Client: The target is a cyclin N-terminal domain-containing protein from Emiliania huxleyi: MSQRPPADYLERRQPHIQPKSREFLVDYLTETHAELRLHAESLFVTVFLLDSYLDRHEPVEARKLELVGITAMFLAAKYEE

The starting antibody Fv, with each chain numbered sequentially, is: VH: EVQLQQSGAELVKPGASVKLSCTSSGFTSTTNFMQWVKQRPEEGLEWIGRINLDRGRAKYDPKFQGKATITVDTSSNTAYLQLNSLTSEDTALYYCTRLYNTDRELKRYWGQGTLVTVSA VL: DIQMTQSPASLSASVGETVTITCRASGNIDILLSWFQQKQGKSPQLLVYSASKLADGVPSRFSGSGSGTQYSLKINSLQPEDFGTYYCQHPFFSQRTFGGGTKLEIK

The predicted pose of the binder on its target:
């Protein structure tokens, strides 16, 4: 079984983003995914893209976290279509 | 059976505050956000913000930061919208809305709306 | 932030006519757009999601189209129950951006 990156990876790479803020965003992305009736796999890809971006990129301002998540869902929906 | 019931109309003076309520009944949903929408007379719909009903965390449209505060009382399944420093621009119909998502139904429910009138 | 511009602001039409309402986004929203109908005195109701897919129970005389920044809602053979106000919305951003609305009136 593959495992997600540890939660401390976010804390080390993204000092402006609290783990609870990520949880809140994922909850919102889950609701939005359902309302848009997107294919089930696209939600998993969304969360993977979100975590991969935050793991690899320079620190992101907290106010832009939702934009990153929504962009990830946009890309995941386009890919899994 | 599934419904959102909003509090009654408010007539308030400029500069005052008002707190509107929205109570959920019949929701056995896996999704847990309540959202608030403003509609001025002869104007369109404006999104105010949302709150996660389980976690109590709210997000706001930048236009409403400082104007609006969204809270929740989980024991009563009630979300609140507080509007501060009221002006004539705040005269509007205010809706709450919540997604109902179960194995059998996916539908967005809206409250009946609460009219707030700000008058000198 | 994405701004939604809707046109026309109002439209008069007769039962049986076909009408088209447009919505333009200030940036590419690539089919992530919904259409809502609001009848007088009622709350908004979802008609179309993902630009072109009809919500459950919506008659086939409604159709949505578009991509990128340009979107349309078409209503064929208008019925008396179709009069009201129509809104486009881009649902993803924190502010859930609505268009300004199109009021569709009889005659």
């Amino acid at each position: 079984m593959s495992q997600r990156p540890p939660a401390d990876y976010l804390e080390r790479r993204q000092p402006h983003i609290q783990p609870k803020s990520r949880e809140f965003l994922v909850d919102y992305l889950t609701e939005t995914h359902a309302e848009l009736r997107l294919h089930a796999e696209s939600l998993f890809v969304t969360v993977f893209l979100l975590d991969s971006y935050l793991d690899r990129h320079e620190p992101v301002e907290a106010r832009k976290l939702e934009l990153v998540g929504i962009t990830a869902m946009f890309l995941a929906a386009k890919y899994e279509e | 059976e599934v419904q959102l019931q909003q509090s009654g109309a408010e007539l308030v003076k400029p500069g005052a505050s008002v707190k509107l309520s929205c109570t959920s009944s019949g929701f056995t949903s896996t999704t847990n956000f309540m959202q608030w929408v403003k509609q001025r007379p002869e104007e369109g719909l404006e999104w105010i913000g949302r709150i996660n009903l389980d976690r109590g965390r709210a997000k706001y449209d930048p236009k409403f930061q400082g104007k609006a505060t969204i809270t929740v009382d989980t024991s009563s399944n009630t979300a609140y919208l507080q509007l501060n420093s009221l002006t004539s621009e705040d005269t509007a119909l205010y809706y709450c809305t919540r997604l109902y998502n179960t194995d059998r139904e996916l539908k967005r429910y809206w409250g009946q709306g609460t009219l707030v009138t700000v008058s000198a | 932030d994405i701004q939604m511009t809707q046109s026309p602001a109002s439209l008069s039409a007769s039962v049986g006519e076909t009408v088209t309402i447009t919505c333009r986004a200030s940036g590419n929203i690539d089919i992530l757009l919904s259409w809502f109908q609001q009848k007088q005195g009622k709350s908004p109701q979802l008609l179309v999601y993902s630009a072109s897919k009809l919500a459950d129970g919506v008659p086939s005389r409604f159709s949505g189209s578009g991509s990128g920044t340009q979107y349309s809602l078409k209503i064929n053979s208008l019925q008396p129950e179709d009069f009201g106000t129509y809104y486009c919305q881009h649902p993803f951003f924190s502010q859930r951006t609505f268009g300004g609305g199109t009021k569709l009136e009889i005659k």

What is the site like?

Consultant: It is mostly helical. The target offers acidic Glu23, Asp27, Glu31, Glu35 and Glu66, hydrophobic Phe24, Tyr28, Leu36, Leu67, Ile70 and Phe74, and a loop residue, Arg37. All structures and binding outcomes here are computed, not measured.

Client: In the first trial, is tryptophan in place of light-chain Phe92 harmful or helpful to the complex?

Consultant: Harmful, by prediction. In CDR-L3, phenylalanine rests against target Ile70 and Met73. Tryptophan meets Leu67 instead, and light-chain Arg96 loses its hydrogen bond to target Tyr28. The larger ring may fit poorly, so it is dropped.

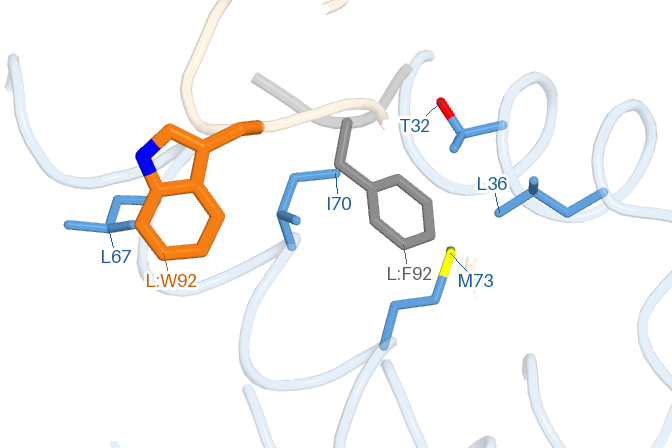
Tryptophan in place of light-chain Phe92 near target Leu67, Ile70 and Met73, with the old side chain gray, the new orange and the target blue. Only one of the repeated predictions is pictured each time, with dashes for its possible hydrogen bonds; a bond that most other predictions lack is treated as absent in the text.

Client: Is phenylalanine in place of heavy-chain Lys59 an upgrade?

Consultant: No, a predicted downgrade. Both CDR-H2 side chains touch target Phe24. Despite gains elsewhere, the heavy-chain Arg50 salt bridge to target Glu66 and the light-chain Arg96 bond to Tyr28 disappear, which may explain the loss. Lysine stays.

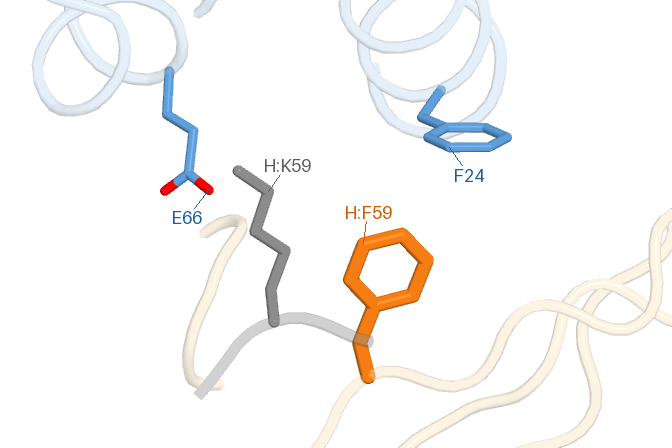
Phenylalanine in place of heavy-chain Lys59, with target Phe24 and Glu66.

Client: Would lysine in place of heavy-chain Leu99 disrupt binding?

Consultant: Yes, severely, the prediction says. This CDR-H3 leucine lies against target Glu31 and Glu35, yet lysine yields no reliable complex. Nearby acids do not guarantee room for a charge, and leucine, which stays, probably supplies useful nonpolar packing.

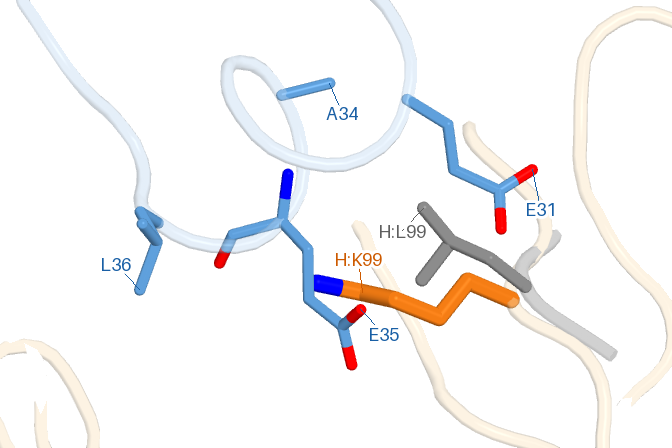
Lysine in place of heavy-chain Leu99, overlaid on the earlier pose beside target Glu31 and Glu35.

Client: Briefly: serine in place of heavy-chain Thr31, leucine in place of light-chain Phe92, and binding?

Consultant: Together they improve predicted binding and enter the working design. In CDR-H1, serine hydrogen-bonds to target Glu31, which threonine simply touched. Leucine keeps target Ile70 and Met73 and adds Leu36 and Phe74, a natural hydrophobic match. Neither substitution can be credited alone.

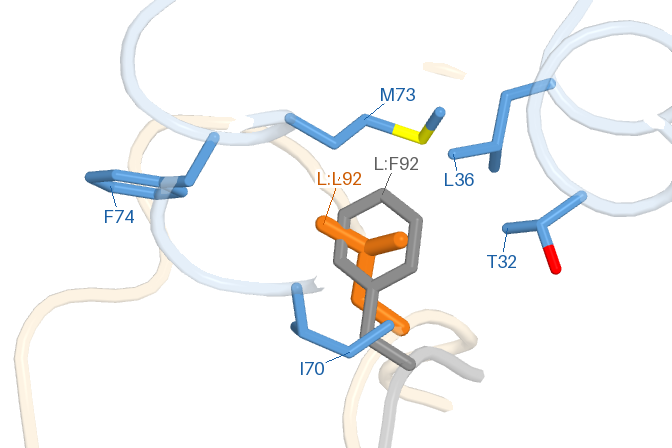
Leucine in place of light-chain Phe92, with target Leu36, Ile70, Met73 and Phe74.

Client: How does tryptophan in place of light-chain Tyr49 alter recognition?

Consultant: Predicted recognition is essentially unchanged. Either ring at this framework position leans on target Arg37, so extra size apparently adds little. Tyrosine stays.

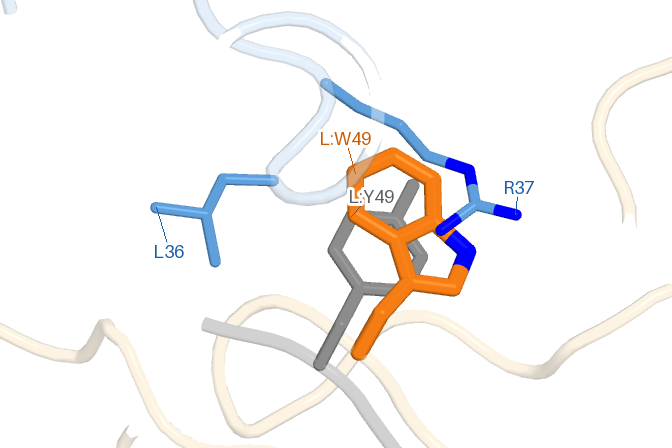
Tryptophan in place of light-chain Tyr49, with target Leu36 and Arg37.

Client: True or false: with phenylalanine in place of heavy-chain Leu106, binding is less tight than in the working design.

Consultant: False; it is predicted to be tighter, and is carried forward. In CDR-H3, leucine touches target Ala34 and Arg37, while phenylalanine covers Glu35 and Arg37. A flat ring plausibly suits arginine's flat, charged end. The pose also shifts: heavy-chain Gln35 gains hydrogen bonds to target Glu31 and Glu35, while heavy-chain Arg50 leaves Tyr28 and Glu66. The benefit may therefore extend beyond the ring.

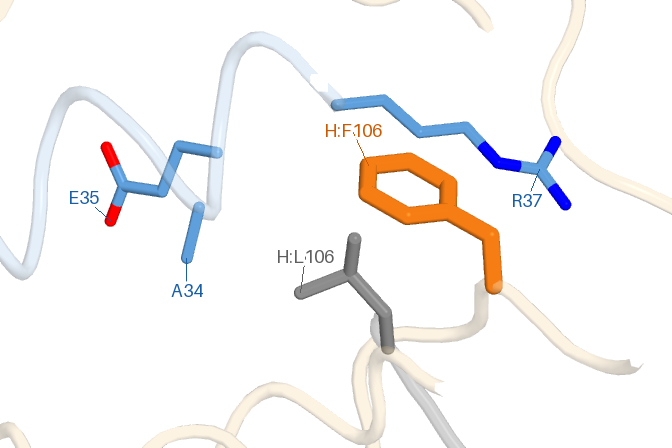
Phenylalanine in place of heavy-chain Leu106, with target Ala34, Glu35 and Arg37.

Client: Is glutamine in place of heavy-chain Arg108 harmful or helpful?

Consultant: Very harmful, as modelled. The CDR-H3 arginine forms a salt bridge with target Glu35, and neutral glutamine gives no dependable pose. The charge pairing looks important, and arginine remains.

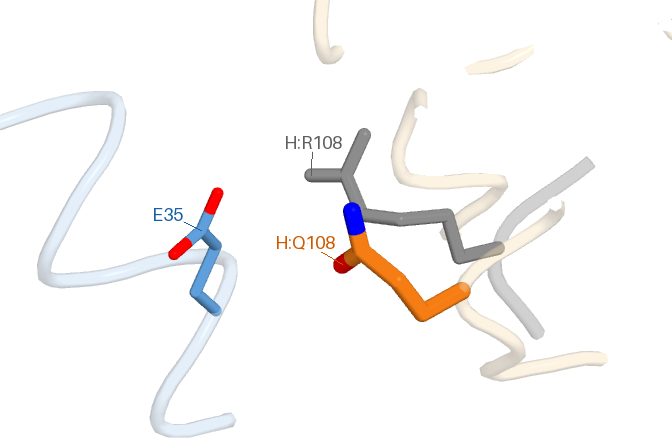
Glutamine in place of heavy-chain Arg108, with target Glu35.

Client: Is tyrosine in place of heavy-chain Phe106 an upgrade?

Consultant: No, a predicted sideways move. The ring still covers target Glu35 and Arg37, and tyrosine adds a hydrogen bond to the Glu35 backbone. Losses elsewhere, including the light-chain Asp56 salt bridge to Arg37, may offset that. Phenylalanine stays.

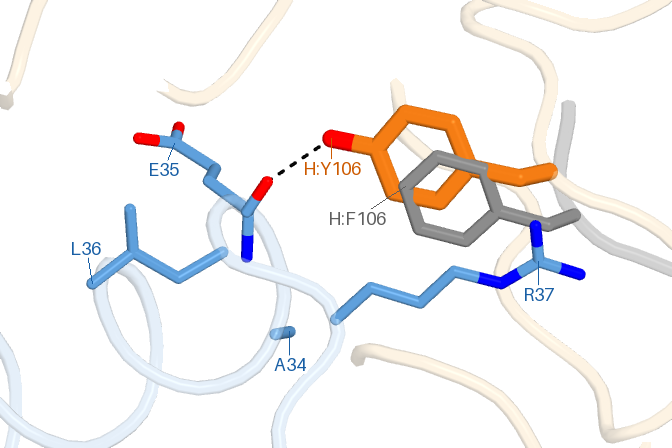
Tyrosine in place of heavy-chain Phe106, with target Ala34, Glu35, Leu36 and Arg37.

Client: Would proline in place of heavy-chain Phe33, with aspartate in place of heavy-chain Asn101, disrupt binding?

Consultant: Yes, predicted binding falls sharply, and both are dropped. Phenylalanine in CDR-H1 spans target Asp27, Thr30 and Glu31; proline reaches only Glu31. Asparagine in CDR-H3 hydrogen-bonds to the target's Ala34 backbone, whereas aspartate only grazes that residue. Heavy-chain Asn52 also lets go of Asp27. Lost packing, or added negative charge near an acidic surface, could be responsible.

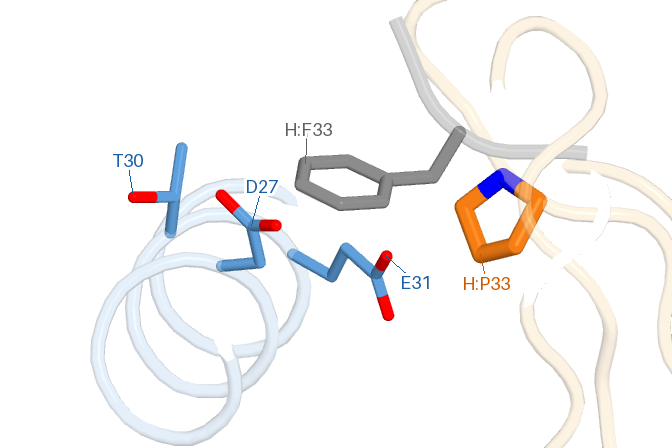
Proline in place of heavy-chain Phe33, with target Asp27, Thr30 and Glu31.

Client: Briefly: lysine in place of heavy-chain Arg57, leucine in place of heavy-chain Ala58, and binding?

Consultant: They greatly impair predicted binding and are not kept. In CDR-H2, arginine forms salt bridges with target Glu23 and Asp27; lysine keeps only the Glu23 bridge. Alanine brushes target Phe24, while leucine finds no lasting partner. Heavy-chain Gln35 and Phe106 also lose target Glu35, so the trouble may be a wider disturbance, from either substitution.

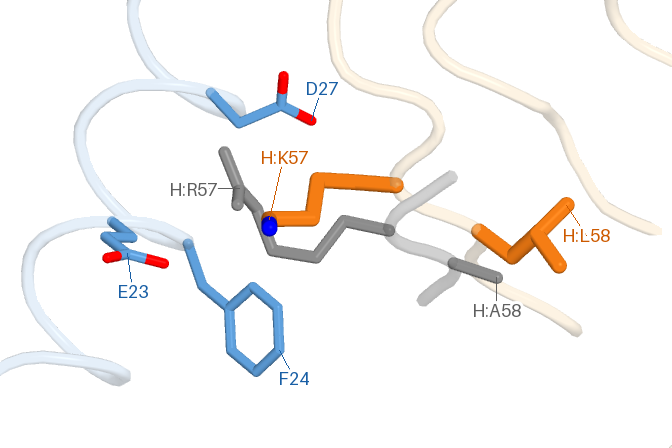
Lysine in place of heavy-chain Arg57 and leucine in place of heavy-chain Ala58, with target Glu23, Phe24 and Asp27.

Client: How does phenylalanine in place of heavy-chain Asn101, with arginine in place of light-chain Ile31, alter recognition?

Consultant: Predicted recognition worsens drastically, so neither is kept. No trustworthy pose emerges. A phenyl ring cannot replace asparagine's hydrogen bond to the target's Ala34 backbone, while the CDR-L1 isoleucine has no steady contact to lose. That suggests position 101, but the arginine cannot be cleared.

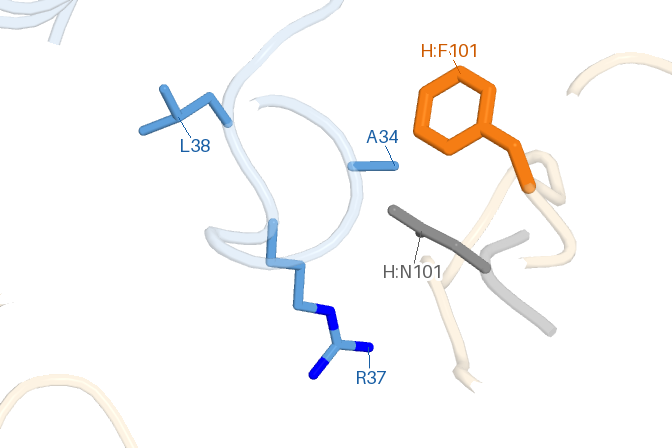
Phenylalanine in place of heavy-chain Asn101, overlaid on the earlier pose beside target Ala34, Arg37 and Leu38.

Client: True or false: leucine in place of light-chain Pro91 makes binding less tight.

Consultant: False; computed binding is tighter, and leucine joins the working design. The CDR-L3 backbone keeps its hydrogen bond to target Tyr28, and the longer side chain now reaches Glu35, probably adding packing against the glutamate's carbon stem.

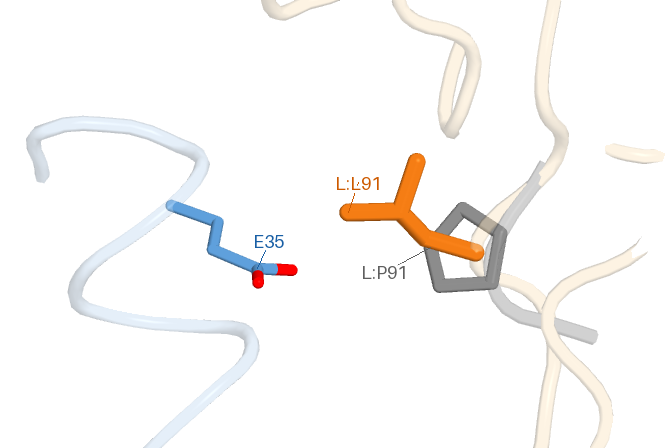
Leucine in place of light-chain Pro91, with target Glu35.

Client: Is tyrosine in place of light-chain Leu92 harmful or helpful?

Consultant: Neither; it is predicted to be roughly neutral. In the current pose, leucine only skims target Tyr28. Tyrosine reaches Ile70 without clear benefit, suggesting that this position now has some latitude. Leucine stays.

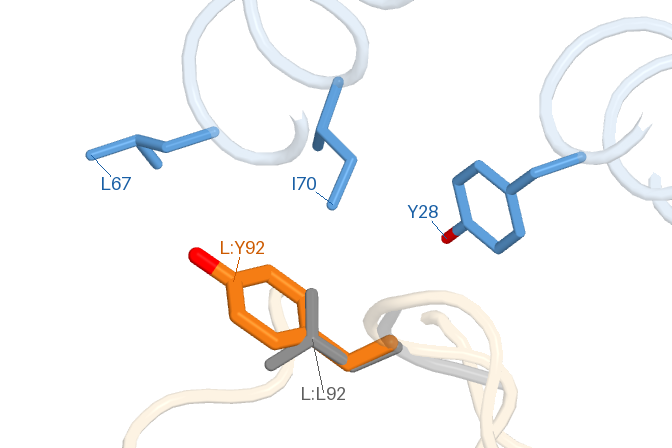
Tyrosine in place of light-chain Leu92, with target Tyr28, Leu67 and Ile70.

Client: With light-chain Leu91 present, is tyrosine in place of heavy-chain Phe106 an upgrade?

Consultant: No, again a predicted sideways move. Tyrosine keeps the contacts with target Glu35 and Arg37 and adds the backbone hydrogen bond, this time without losses elsewhere. Perhaps the bond only repays the cost of taking the hydroxyl out of water. Phenylalanine remains.

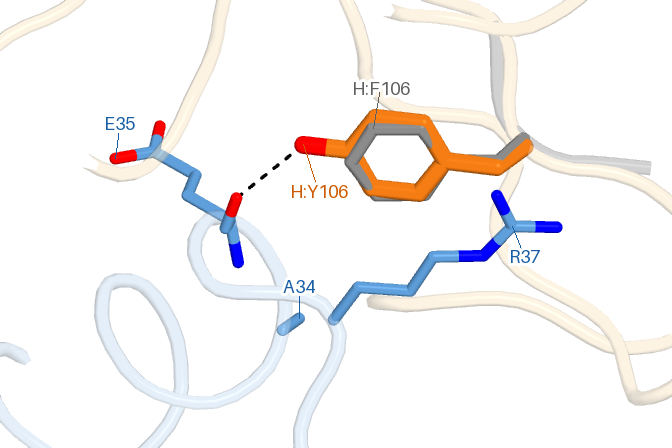
Tyrosine in place of heavy-chain Phe106, with target Ala34, Glu35 and Arg37.

Client: Would tyrosine in place of heavy-chain Arg50, with glutamine in place of heavy-chain Ala58, disrupt binding?

Consultant: No, modelled binding looks undisturbed. Arginine's salt bridge to target Glu31 gives way to a hydrogen bond from tyrosine to the Tyr28 backbone. Glutamine, like alanine, hardly reaches target Phe24. Light-chain Arg96 also releases Glu31, but heavy-chain Ser31 and Arg108 engage it, possibly compensating. Neither substitution is kept.

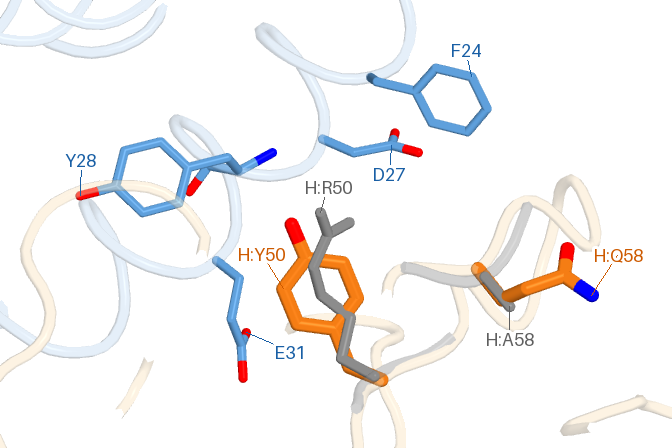
Tyrosine in place of heavy-chain Arg50 and glutamine in place of heavy-chain Ala58, with target Phe24, Asp27, Tyr28 and Glu31.

Client: Briefly: asparagine in place of light-chain Ser94, and binding?

Consultant: No appreciable effect is predicted. The CDR-L3 serine hydrogen-bonds to target Glu66 through backbone and side chain, while asparagine scarcely meets it. New contacts from heavy-chain Arg50 and light-chain Phe93 to target Tyr28 may balance this. Serine stays.

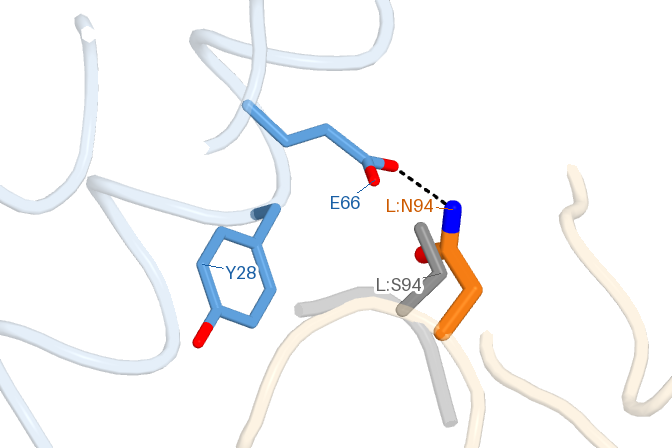
Asparagine in place of light-chain Ser94, with target Tyr28 and Glu66.

Client: How does methionine in place of heavy-chain Arg57, with leucine in place of light-chain Asp56, alter recognition?

Consultant: Predicted recognition is about the same, and neither is adopted. Methionine still lies against target Glu23 and Phe24 but forms no salt bridges, though heavy-chain Arg55 now pairs with Glu23. In CDR-L2, leucine gives up aspartate's bridge to target Arg37. These bridges seem dispensable, so losing the Asp27 bridge is unlikely by itself to explain the earlier result with lysine at heavy-chain 57.

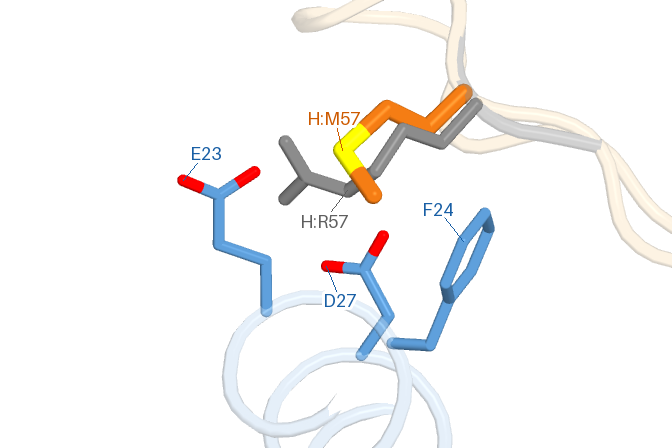
Methionine in place of heavy-chain Arg57, with target Glu23, Phe24 and Asp27.

Client: True or false: lysine in place of heavy-chain Asn32 makes binding less tight.

Consultant: False; predicted binding is roughly equal. Neither side chain at this CDR-H1 position holds a steady contact with the target, so the charge presumably has no partner. Asparagine stays.

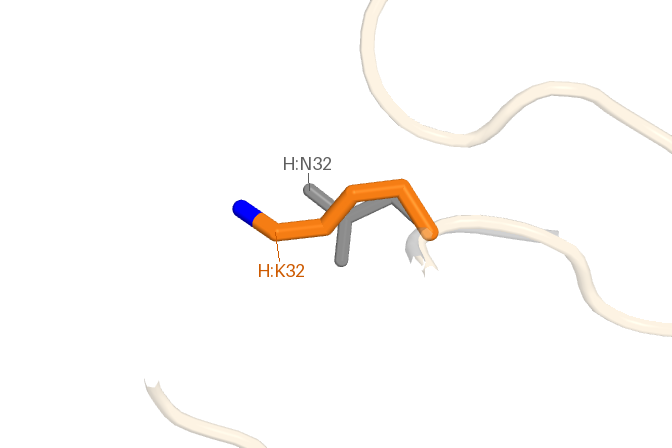
Lysine in place of heavy-chain Asn32, with no target residue close enough to draw.

Client: Which design is best overall?

Consultant: The one with heavy-chain Ser31 and Phe106 and light-chain Leu91 and Leu92. It has a confidently modelled interface and is predicted to bind far better than the start: VH: EVQLQQSGAELVKPGASVKLSCTSSGFTSTSNFMQWVKQRPEEGLEWIGRINLDRGRAKYDPKFQGKATITVDTSSNTAYLQLNSLTSEDTALYYCTRLYNTDREFKRYWGQGTLVTVSA VL: DIQMTQSPASLSASVGETVTITCRASGNIDILLSWFQQKQGKSPQLLVYSASKLADGVPSRFSGSGSGTQYSLKINSLQPEDFGTYYCQHLLFSQRTFGGGTKLEIK

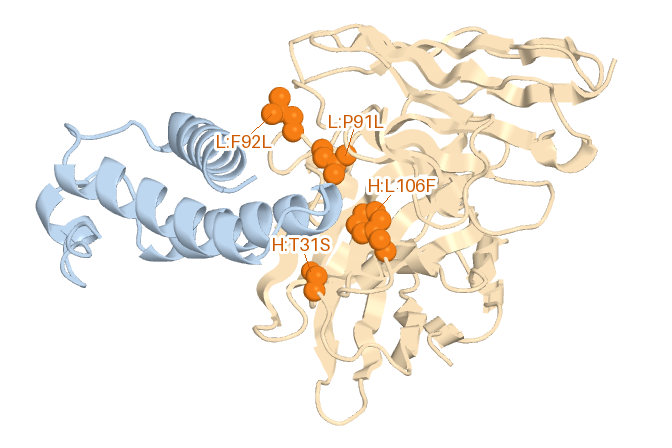
The final complex, with the target pale blue, the binder pale orange and the changed side chains as orange spheres.

Client: What does this target want from a binder?

Consultant: The predictions favor surrounding target Glu35 with both charge and packing: arginine at heavy-chain 108, leucines at heavy-chain 99 and light-chain 91, and phenylalanine or tyrosine at heavy-chain 106, which also covers Arg37. Heavy-chain Gln35 and light-chain Arg96 add polar contacts to target Glu31 and Glu35, while light-chain Leu32 meets hydrophobic Leu36, Ile70 and Phe74.

They also favor keeping the ring of heavy-chain Phe33 and the hydrogen bond of heavy-chain Asn101, though that evidence comes only from paired substitutions. Salt bridges from heavy-chain 50 and 57 and light-chain 56 look replaceable.

They argue against lysine at heavy-chain 99, neutralizing heavy-chain 108, and pairing lysine at heavy-chain 57 with leucine at 58. In the starting pose, they also disfavor phenylalanine at heavy-chain 59 and tryptophan at light-chain 92.